The binder covers a patch of a bacterial transcriptional regulator where helices meet strands and a proline-bearing loop. The surface mixes aromatic and aliphatic side chains with several positive charges.

Target sequence: MGTPSARDKNCPPTATGTSVPYFPLESRHLQVRYALKESGNVNPDPFSRNCGSRKVIDRIGDRWSVLVVLTLADGEKRYGELAERIDGISQKMLTQTLRGLERDGIVTRTVHASVPPRVDYALTDLGRSLLDLVAGLEEWATRHLAEVEAAQARYDAR

Starting binder sequence: MSDEDIITELAKAFDAAESDEEVVEVYEAAKKKYGKKGMELLMEPYAFEVLDAFVKLGLMDKYMQ

Co-folded model of the target and the binder:
Amino acid sequence: MGTPSARDKNCPPTATGTSVPYFPLESRHLQVRYALKESGNVNPDPFSRNCGSRKVIDRIGDRWSVLVVLTLADGEKRYGELAERIDGISQKMLTQTLRGLERDGIVTRTVHASVPPRVDYALTDLGRSLLDLVAGLEEWATRHLAEVEAAQARYDAR
Amino acid sequence: MSDEDIITELAKAFDAAESDEEVVEVYEAAKKKYGKKGMELLMEPYAFEVLDAFVKLGLMDKYMQ
Repeated sequence: MGTPSARDKNCPPTATGTSVPYFPLESRHLQVRYALKESGNVNPDPFSRNCGSRKVIDRIGDRWSVLVVLTLADGEKRYGELAERIDGISQKMLTQTLRGLERDGIVTRTVHASVPPRVDYALTDLGRSLLDLVAGLEEWATRHLAEVEAAQARYDAR
Repeated sequence: MSDEDIITELAKAFDAAESDEEVVEVYEAAKKKYGKKGMELLMEPYAFEVLDAFVKLGLMDKYMQ
């Protein structure tokens, strides 16, 4: 029964913009302008398909993106190092993931002028700001793996 | 033969490629001559360019795992 509103009252009222900023009622037009300015054509709302924060949420919910970010936590890597450390990732998937992370400003691709070019991948400052969250997801998964597997087994036995 | 020597050979072939089709040919030749290692070494410097060729030629499904 946890409603979003019940969870939201325990969530810090931070730069998320999920709650309407505190404006007096006579300044409703400022609230609308604030919301449009923050999100462009939609409020900053991760449940809206056009919200920029929704696209970021989709990125960090992607398994391969999470694994790439975790792998880069201890320093920059070459393509082959990423491919080797992330078991099961195809060249297609790794390349698409790296391109998306670069586009989002989470990973930087540095091309060193040489023959052949030497290319290194690293977390940006933005990517590092995401690292604690991503690492926390992995820690939660590891800590609760047995419980999750038990629930899966019960479900699959139906 | 060292990985650096293989990479240098593949880079010369890639730099000579003048079309998306030729890029794919370099990829396939790397696979034939050096196996999985050759494909991985080519992707070190050219991952994005190889992906672009696959997309433009409709070959992404062929190279999916």

All structures here are computed models of the two proteins together, and all binding outcomes are predictions drawn from them rather than measurements.

The design is a helical minibinder of 65 residues, so any residue numbered above 65 belongs to the target. Its third helix lies across the patch, its first helix meets the loop at target Pro116, and Met60 and Met64, near its C-terminus, rest against target Lys92. Each trial mutates the current lead, initially the starting design, and is compared with it.

Trial 1 is F48D. Binder Phe48, in the third helix, sits against target Thr95, Leu98, Arg99, Arg109 and Tyr121, and its backbone hydrogen-bonds to Arg99. The mutant should bind far less avidly than the current lead and is set aside. No reliable bound arrangement emerges. Despite the nearby arginines, a small carboxylate probably cannot replace the ring's broad nonpolar surface.

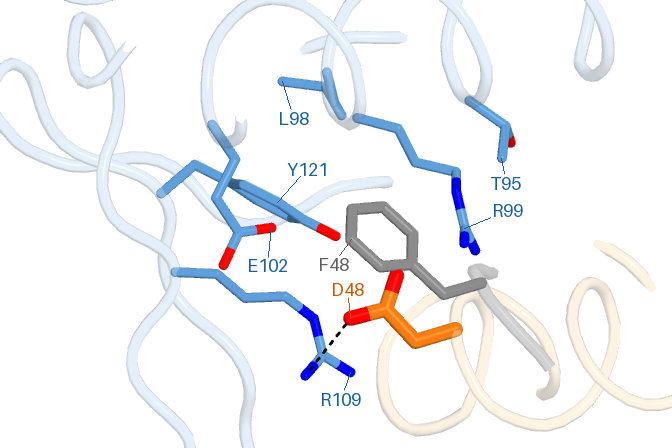
F48D, with the old side chain gray, the new one orange, and target Thr95, Leu98, Arg99, Glu102, Arg109 and Tyr121 blue. Each close-up shows one of several predicted models, with close polar atoms joined by dashes; only those that persist from model to model count as bonds in the text.

Trial 2 is D15L, in the first helix, where Asp15 only grazes target Val115. With this mutation, the complex is predicted to form far more readily, and the variant becomes the current lead. Leu15 also just brushes Val115, while binder Tyr46 gains contact with target Pro116. The binder may settle differently against the loop, but the contacts do not explain so large a gain.

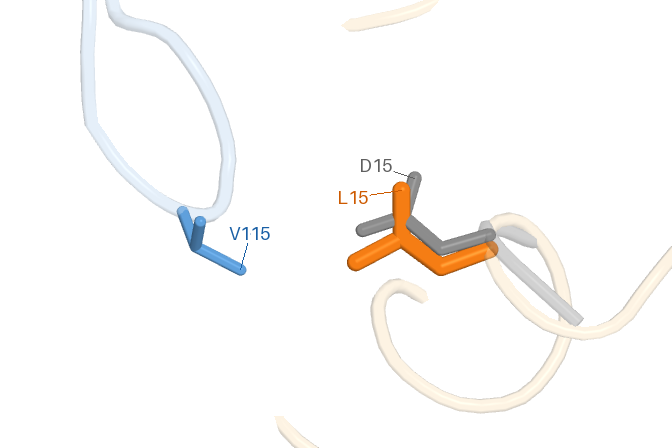
D15L beside target Val115.

Trial 3, F48M, puts a flexible thioether in place of the ring lying among target Thr95, Leu98 and Tyr121. In the models, the binder appears to underperform the current lead, which stands. Met48 keeps most of the ring's contacts and the backbone hydrogen bond but loses Thr95, and binder Pro45 and Tyr46 come away from target Pro116. Hydrophobicity seems to preserve the pose, with the ring's shape needed for a fuller fit.

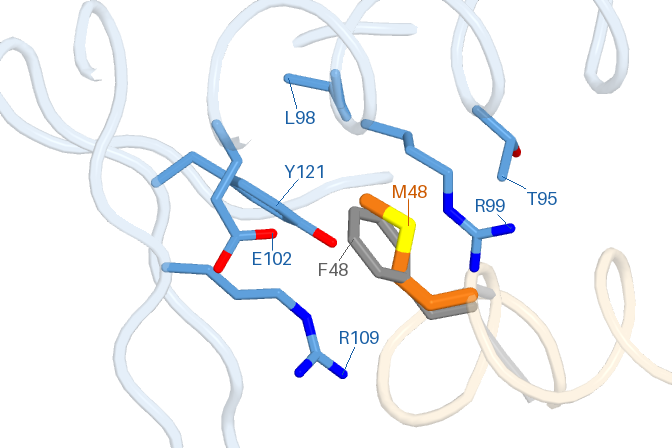
F48M among target Thr95, Leu98, Arg99 and Tyr121.

Trial 4 is M43H. Met43, in the third helix, leans on target Tyr79 and Gln91. Predicted binding is sharply diminished, so methionine stays. The variant cannot be placed on the target with confidence. A rigid, polar imidazole may be a poor substitute for a chain that can bend along the tyrosine ring.

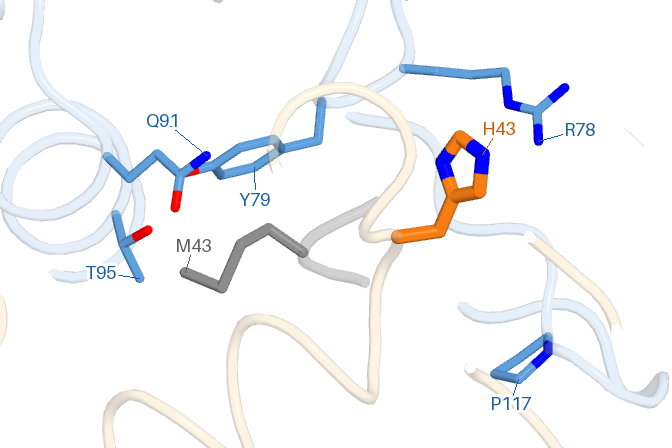
M43H laid onto the earlier pose, near target Tyr79 and Gln91.

Trial 5 is A11K, at a first-helix alanine whose methyl group touches target Pro116. With lysine in place, the target is expected to be engaged far worse than by the current lead, and the mutation is dropped. There is no dependable pose to inspect, but a long, charged side chain plausibly crowds the close approach between helix and loop.

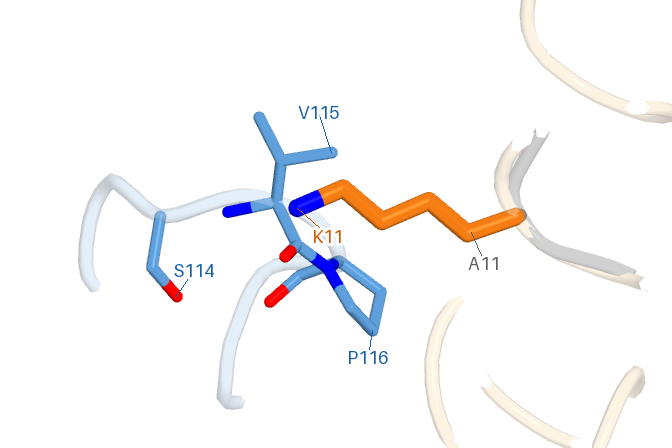
A11K laid onto the earlier pose, beside target Ser114, Val115 and Pro116.

Trial 6 is E44Q. Glu44, in the third helix, lies against target Arg78, forms a salt bridge with it and hydrogen-bonds to the backbone of Gly80. The mutant should bind much less avidly than the current lead and is not kept. Its placement is uncertain. Glutamine is nearly the same size as glutamate, which points to the lost charge as the likely cause.

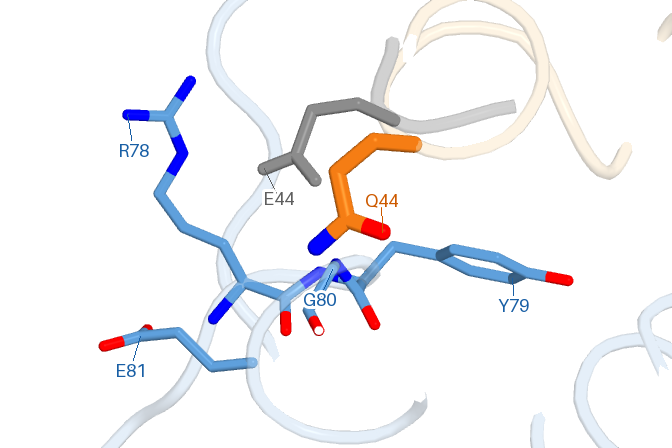
E44Q laid onto the earlier pose, with target Arg78, Tyr79, Gly80 and Glu81.

Trial 7, F48T, replaces the ring that reaches from target Leu98 to Tyr121. If the binder takes this mutation, its complex is expected to form far less readily, so Phe48 remains. The models settle on no convincing pose. Threonine is probably too short to span the site, and its beta branch is also unfavorable in a helix.

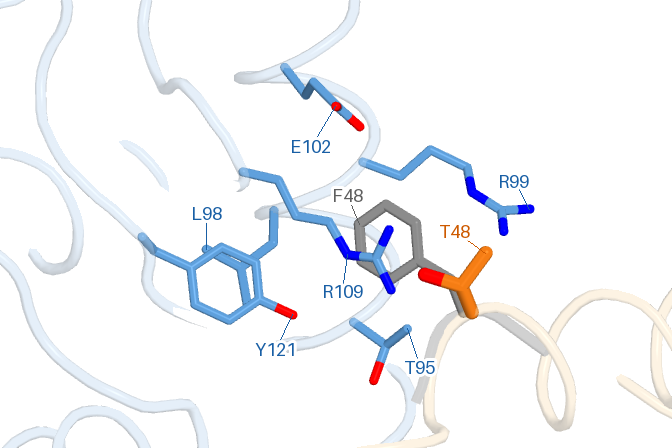
F48T laid onto the earlier pose, among target Leu98, Arg99, Arg109 and Tyr121.

Trial 8, E44D, shortens the acid that contacts target Arg78 and Gly80 by one methylene. The modelled binder appears to fall far short of the current lead, and glutamate is retained. No trustworthy contacts can be read. Together with E44Q, this suggests that the position needs both a negative charge and the reach to deliver it.

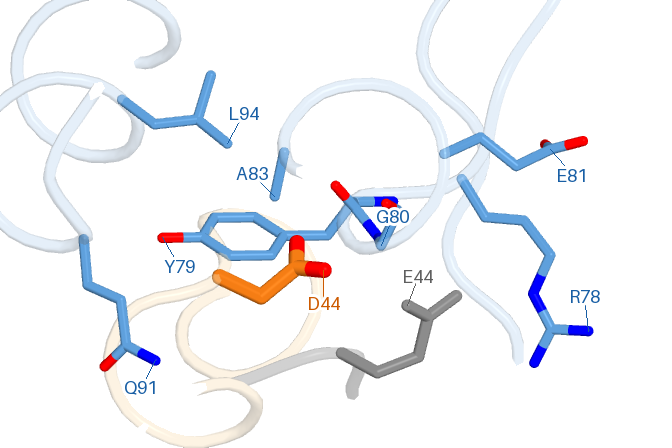
E44D laid onto the earlier pose, near target Arg78, Tyr79 and Gly80.

Trial 9, F48Q, puts an amide where the ring meets target Leu98, Tyr121 and the flanking arginines. Computed binding is greatly diminished, and the current lead is unchanged. The bound arrangement is unresolved. Glutamine is about as long as methionine, which holds a pose here, so polarity is the likelier problem.

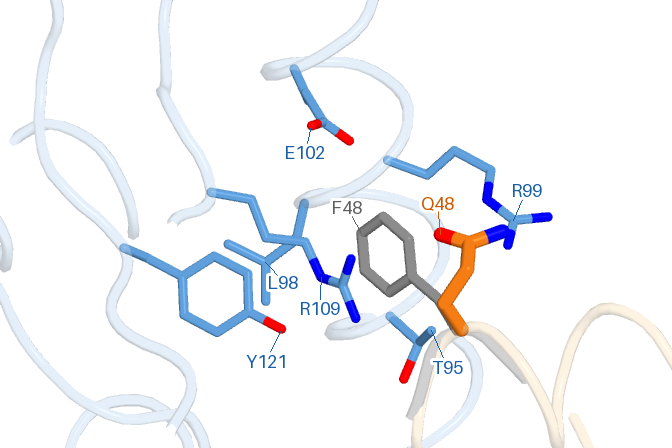
F48Q laid onto the earlier pose, among target Leu98, Arg99, Arg109 and Tyr121.

Trial 10 combines I7L and P45V. Ile7, in the first helix, touches target Pro116, and Pro45, in the third, touches Pro116 and Pro117. With both in place, the target is predicted to be engaged better, and the double mutant becomes the current lead. Leu7 stays on Pro116, while Val45 meets Pro117 and Val119 and makes a backbone hydrogen bond to Arg109. Elsewhere on the binder, Glu4 picks up Pro116, Ala11 moves from Pro116 to Pro117, and Tyr46 leaves both prolines. A closer fit to the target's strands may account for the gain, though neither mutation can be credited alone.

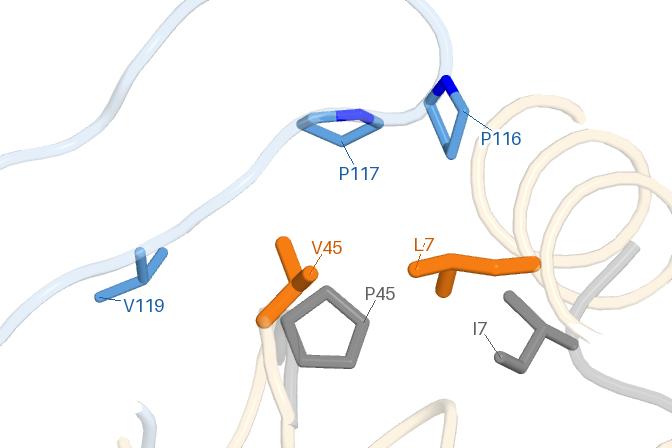
I7L and P45V with target Pro116, Pro117 and Val119.

Trial 11 is E4R, at the first-helix glutamate now resting on target Pro116. The mutant should bind about as the current lead does, so Glu4 stays. Arg4 keeps the proline contact and adds a hydrogen bond to the backbone of target Val115. That bond may do little more than replace one to water.

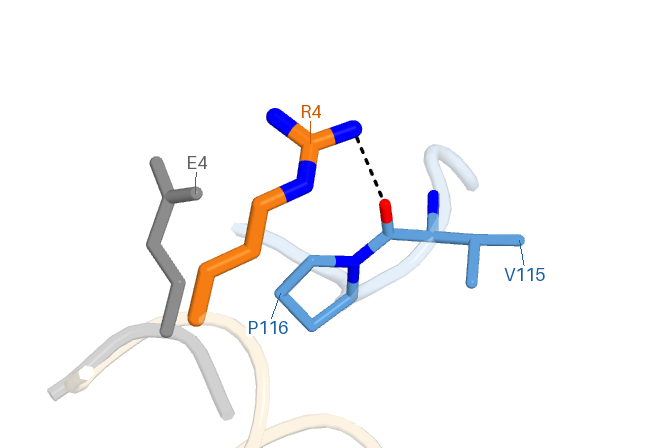
E4R beside target Val115 and Pro116.

Trial 12 is V55E, at a third-helix valine with no lasting target contact. With this mutation, the complex is predicted to form more readily, making the variant the current lead. Glu55 forms a salt bridge with target Arg99, which gives up its bridge to binder Asp52 and its hydrogen bond to the Phe48 backbone. The arginine changes partners, and the new pairing may have better geometry.

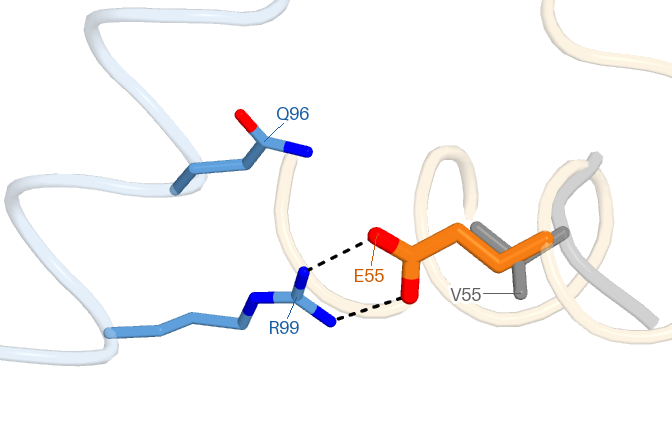
V55E with target Gln96 and Arg99.

Trial 13, L15D, restores the starting residue at a position where leucine now makes no steady contact. In the models, the binder appears to match the current lead, and Leu15 is carried on. Asp15 is likewise free of the target. Leucine's advantage in trial 2 seems to depend on the rest of the sequence, perhaps fading once the contacts around the loop rearrange.

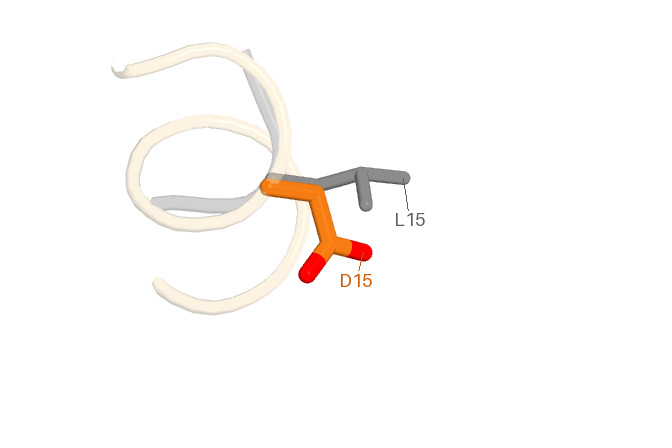
L15D, with no target residue close enough to be drawn.

Trial 14 is E49K, at the third-helix glutamate that forms a salt bridge with target Arg109. Predicted binding is severely diminished, and Glu49 is kept. No credible pose is found. Reversing the charge presumably turns attraction to the arginine into repulsion.

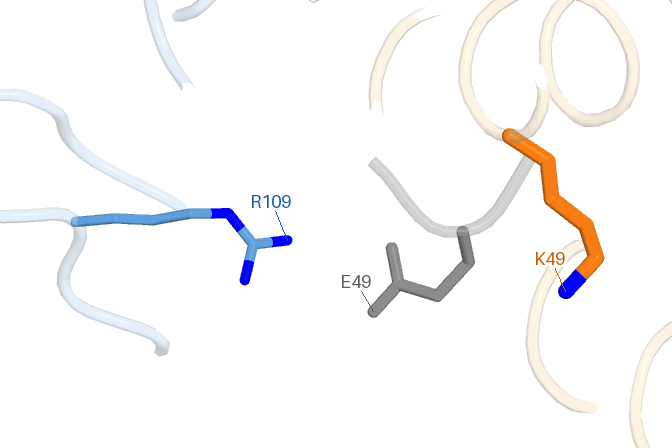
E49K laid onto the earlier pose, beside target Arg109.

Trial 15 pairs T8F with F48E. Thr8, in the first helix, skims target Val115 and Pro116, while Phe48 occupies its site by Leu98 and Tyr121. With these mutations, the target is expected to be engaged far worse than by the current lead, and neither is kept. Phe8 lies against Val115. Glu48 contacts Arg99 and forms a salt bridge with it, but loses the ring's other partners and sits near the like charge of target Glu102. The earlier substitutions make F48E the likely cause, although this trial does not separate the two.

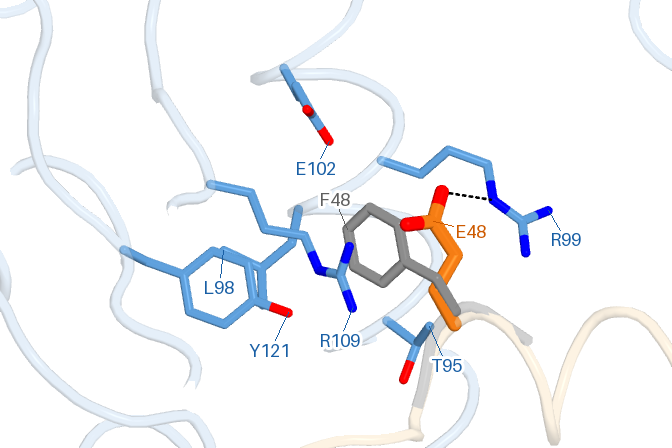
F48E among target Leu98, Arg99, Glu102 and Tyr121.

Trial 16 combines F48D and E49D, changing the ring against target Leu98 and Tyr121 and the acid paired with Arg109. The mutant should bind far less avidly than the current lead and is discarded. It has no well-defined pose. F48D alone is enough for a large predicted loss in trial 1, so little can be inferred about shortening Glu49.

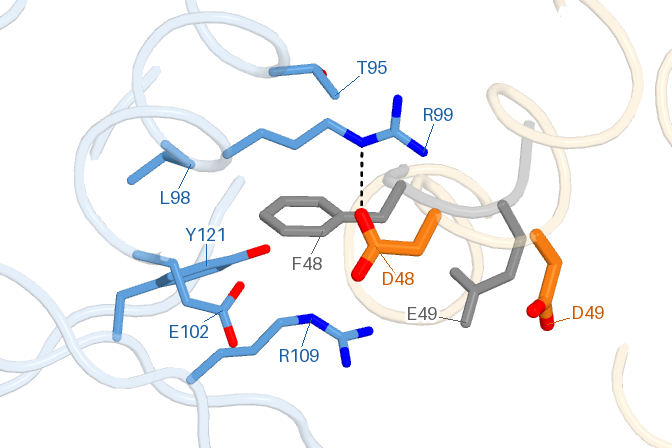
F48D and E49D with target Leu98, Arg99, Arg109 and Tyr121.

Trial 17 is D5E, at a first-helix aspartate with no persistent target contact. If the binder takes this mutation, its complex is expected to form about as readily, and the current lead stands. Glu5 also stays clear of the target, which probably explains why the extra length makes little difference.

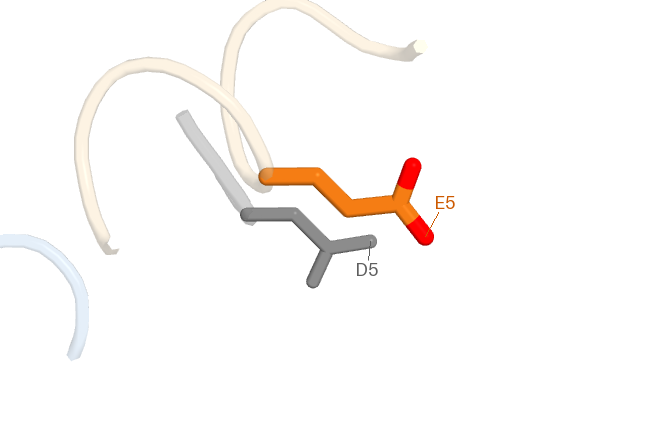
D5E, with no target residue near enough to be shown.

The best design overall comes from trial 12. It carries I7L, D15L, P45V and V55E, has a confidently modelled interface, and is predicted to bind far better than the start.

Final binder sequence: MSDEDILTELAKAFLAAESDEEVVEVYEAAKKKYGKKGMELLMEVYAFEVLDAFEKLGLMDKYMQ

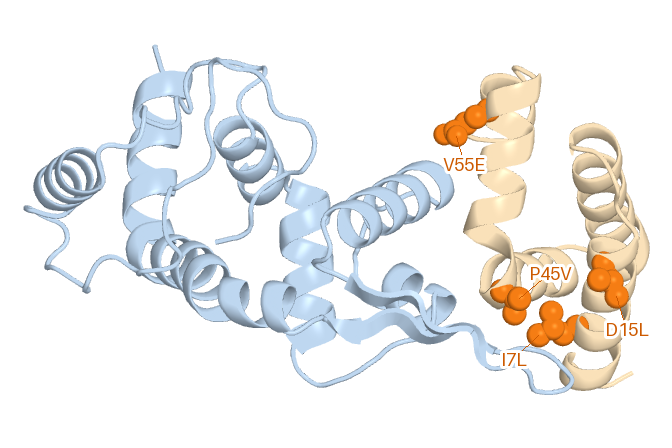
The final complex, with the target pale blue, the binder pale orange and the side chains that differ from the start as orange spheres.

The predictions favor a binder whose third helix supplies a nonpolar center flanked by acids. Position 48 prefers phenylalanine against target Thr95, Leu98, Arg99, Arg109 and Tyr121, with methionine worse and polar or acidic residues far worse. Position 43 favors methionine over histidine against Tyr79 and Gln91. Glutamate suits position 44 at the Gly80 backbone, although its bridge to Arg78 is absent from the final model, and it also suits position 49 opposite Arg109 and position 55 opposite Arg99. Binder Ala47, Leu51, Met60 and Met64 add nonpolar contacts but are untested.

At the target's proline loop, the models favor Leu7 and Val45 as a pair, with a small residue at position 11. Binder positions 4 and 5 tolerate the mutations tried, as does 15 in the final sequence. The changes to avoid are losing the ring at 48, putting histidine at 43, shortening or neutralizing Glu44, placing a positive charge at 49, and introducing a long, charged side chain at 11.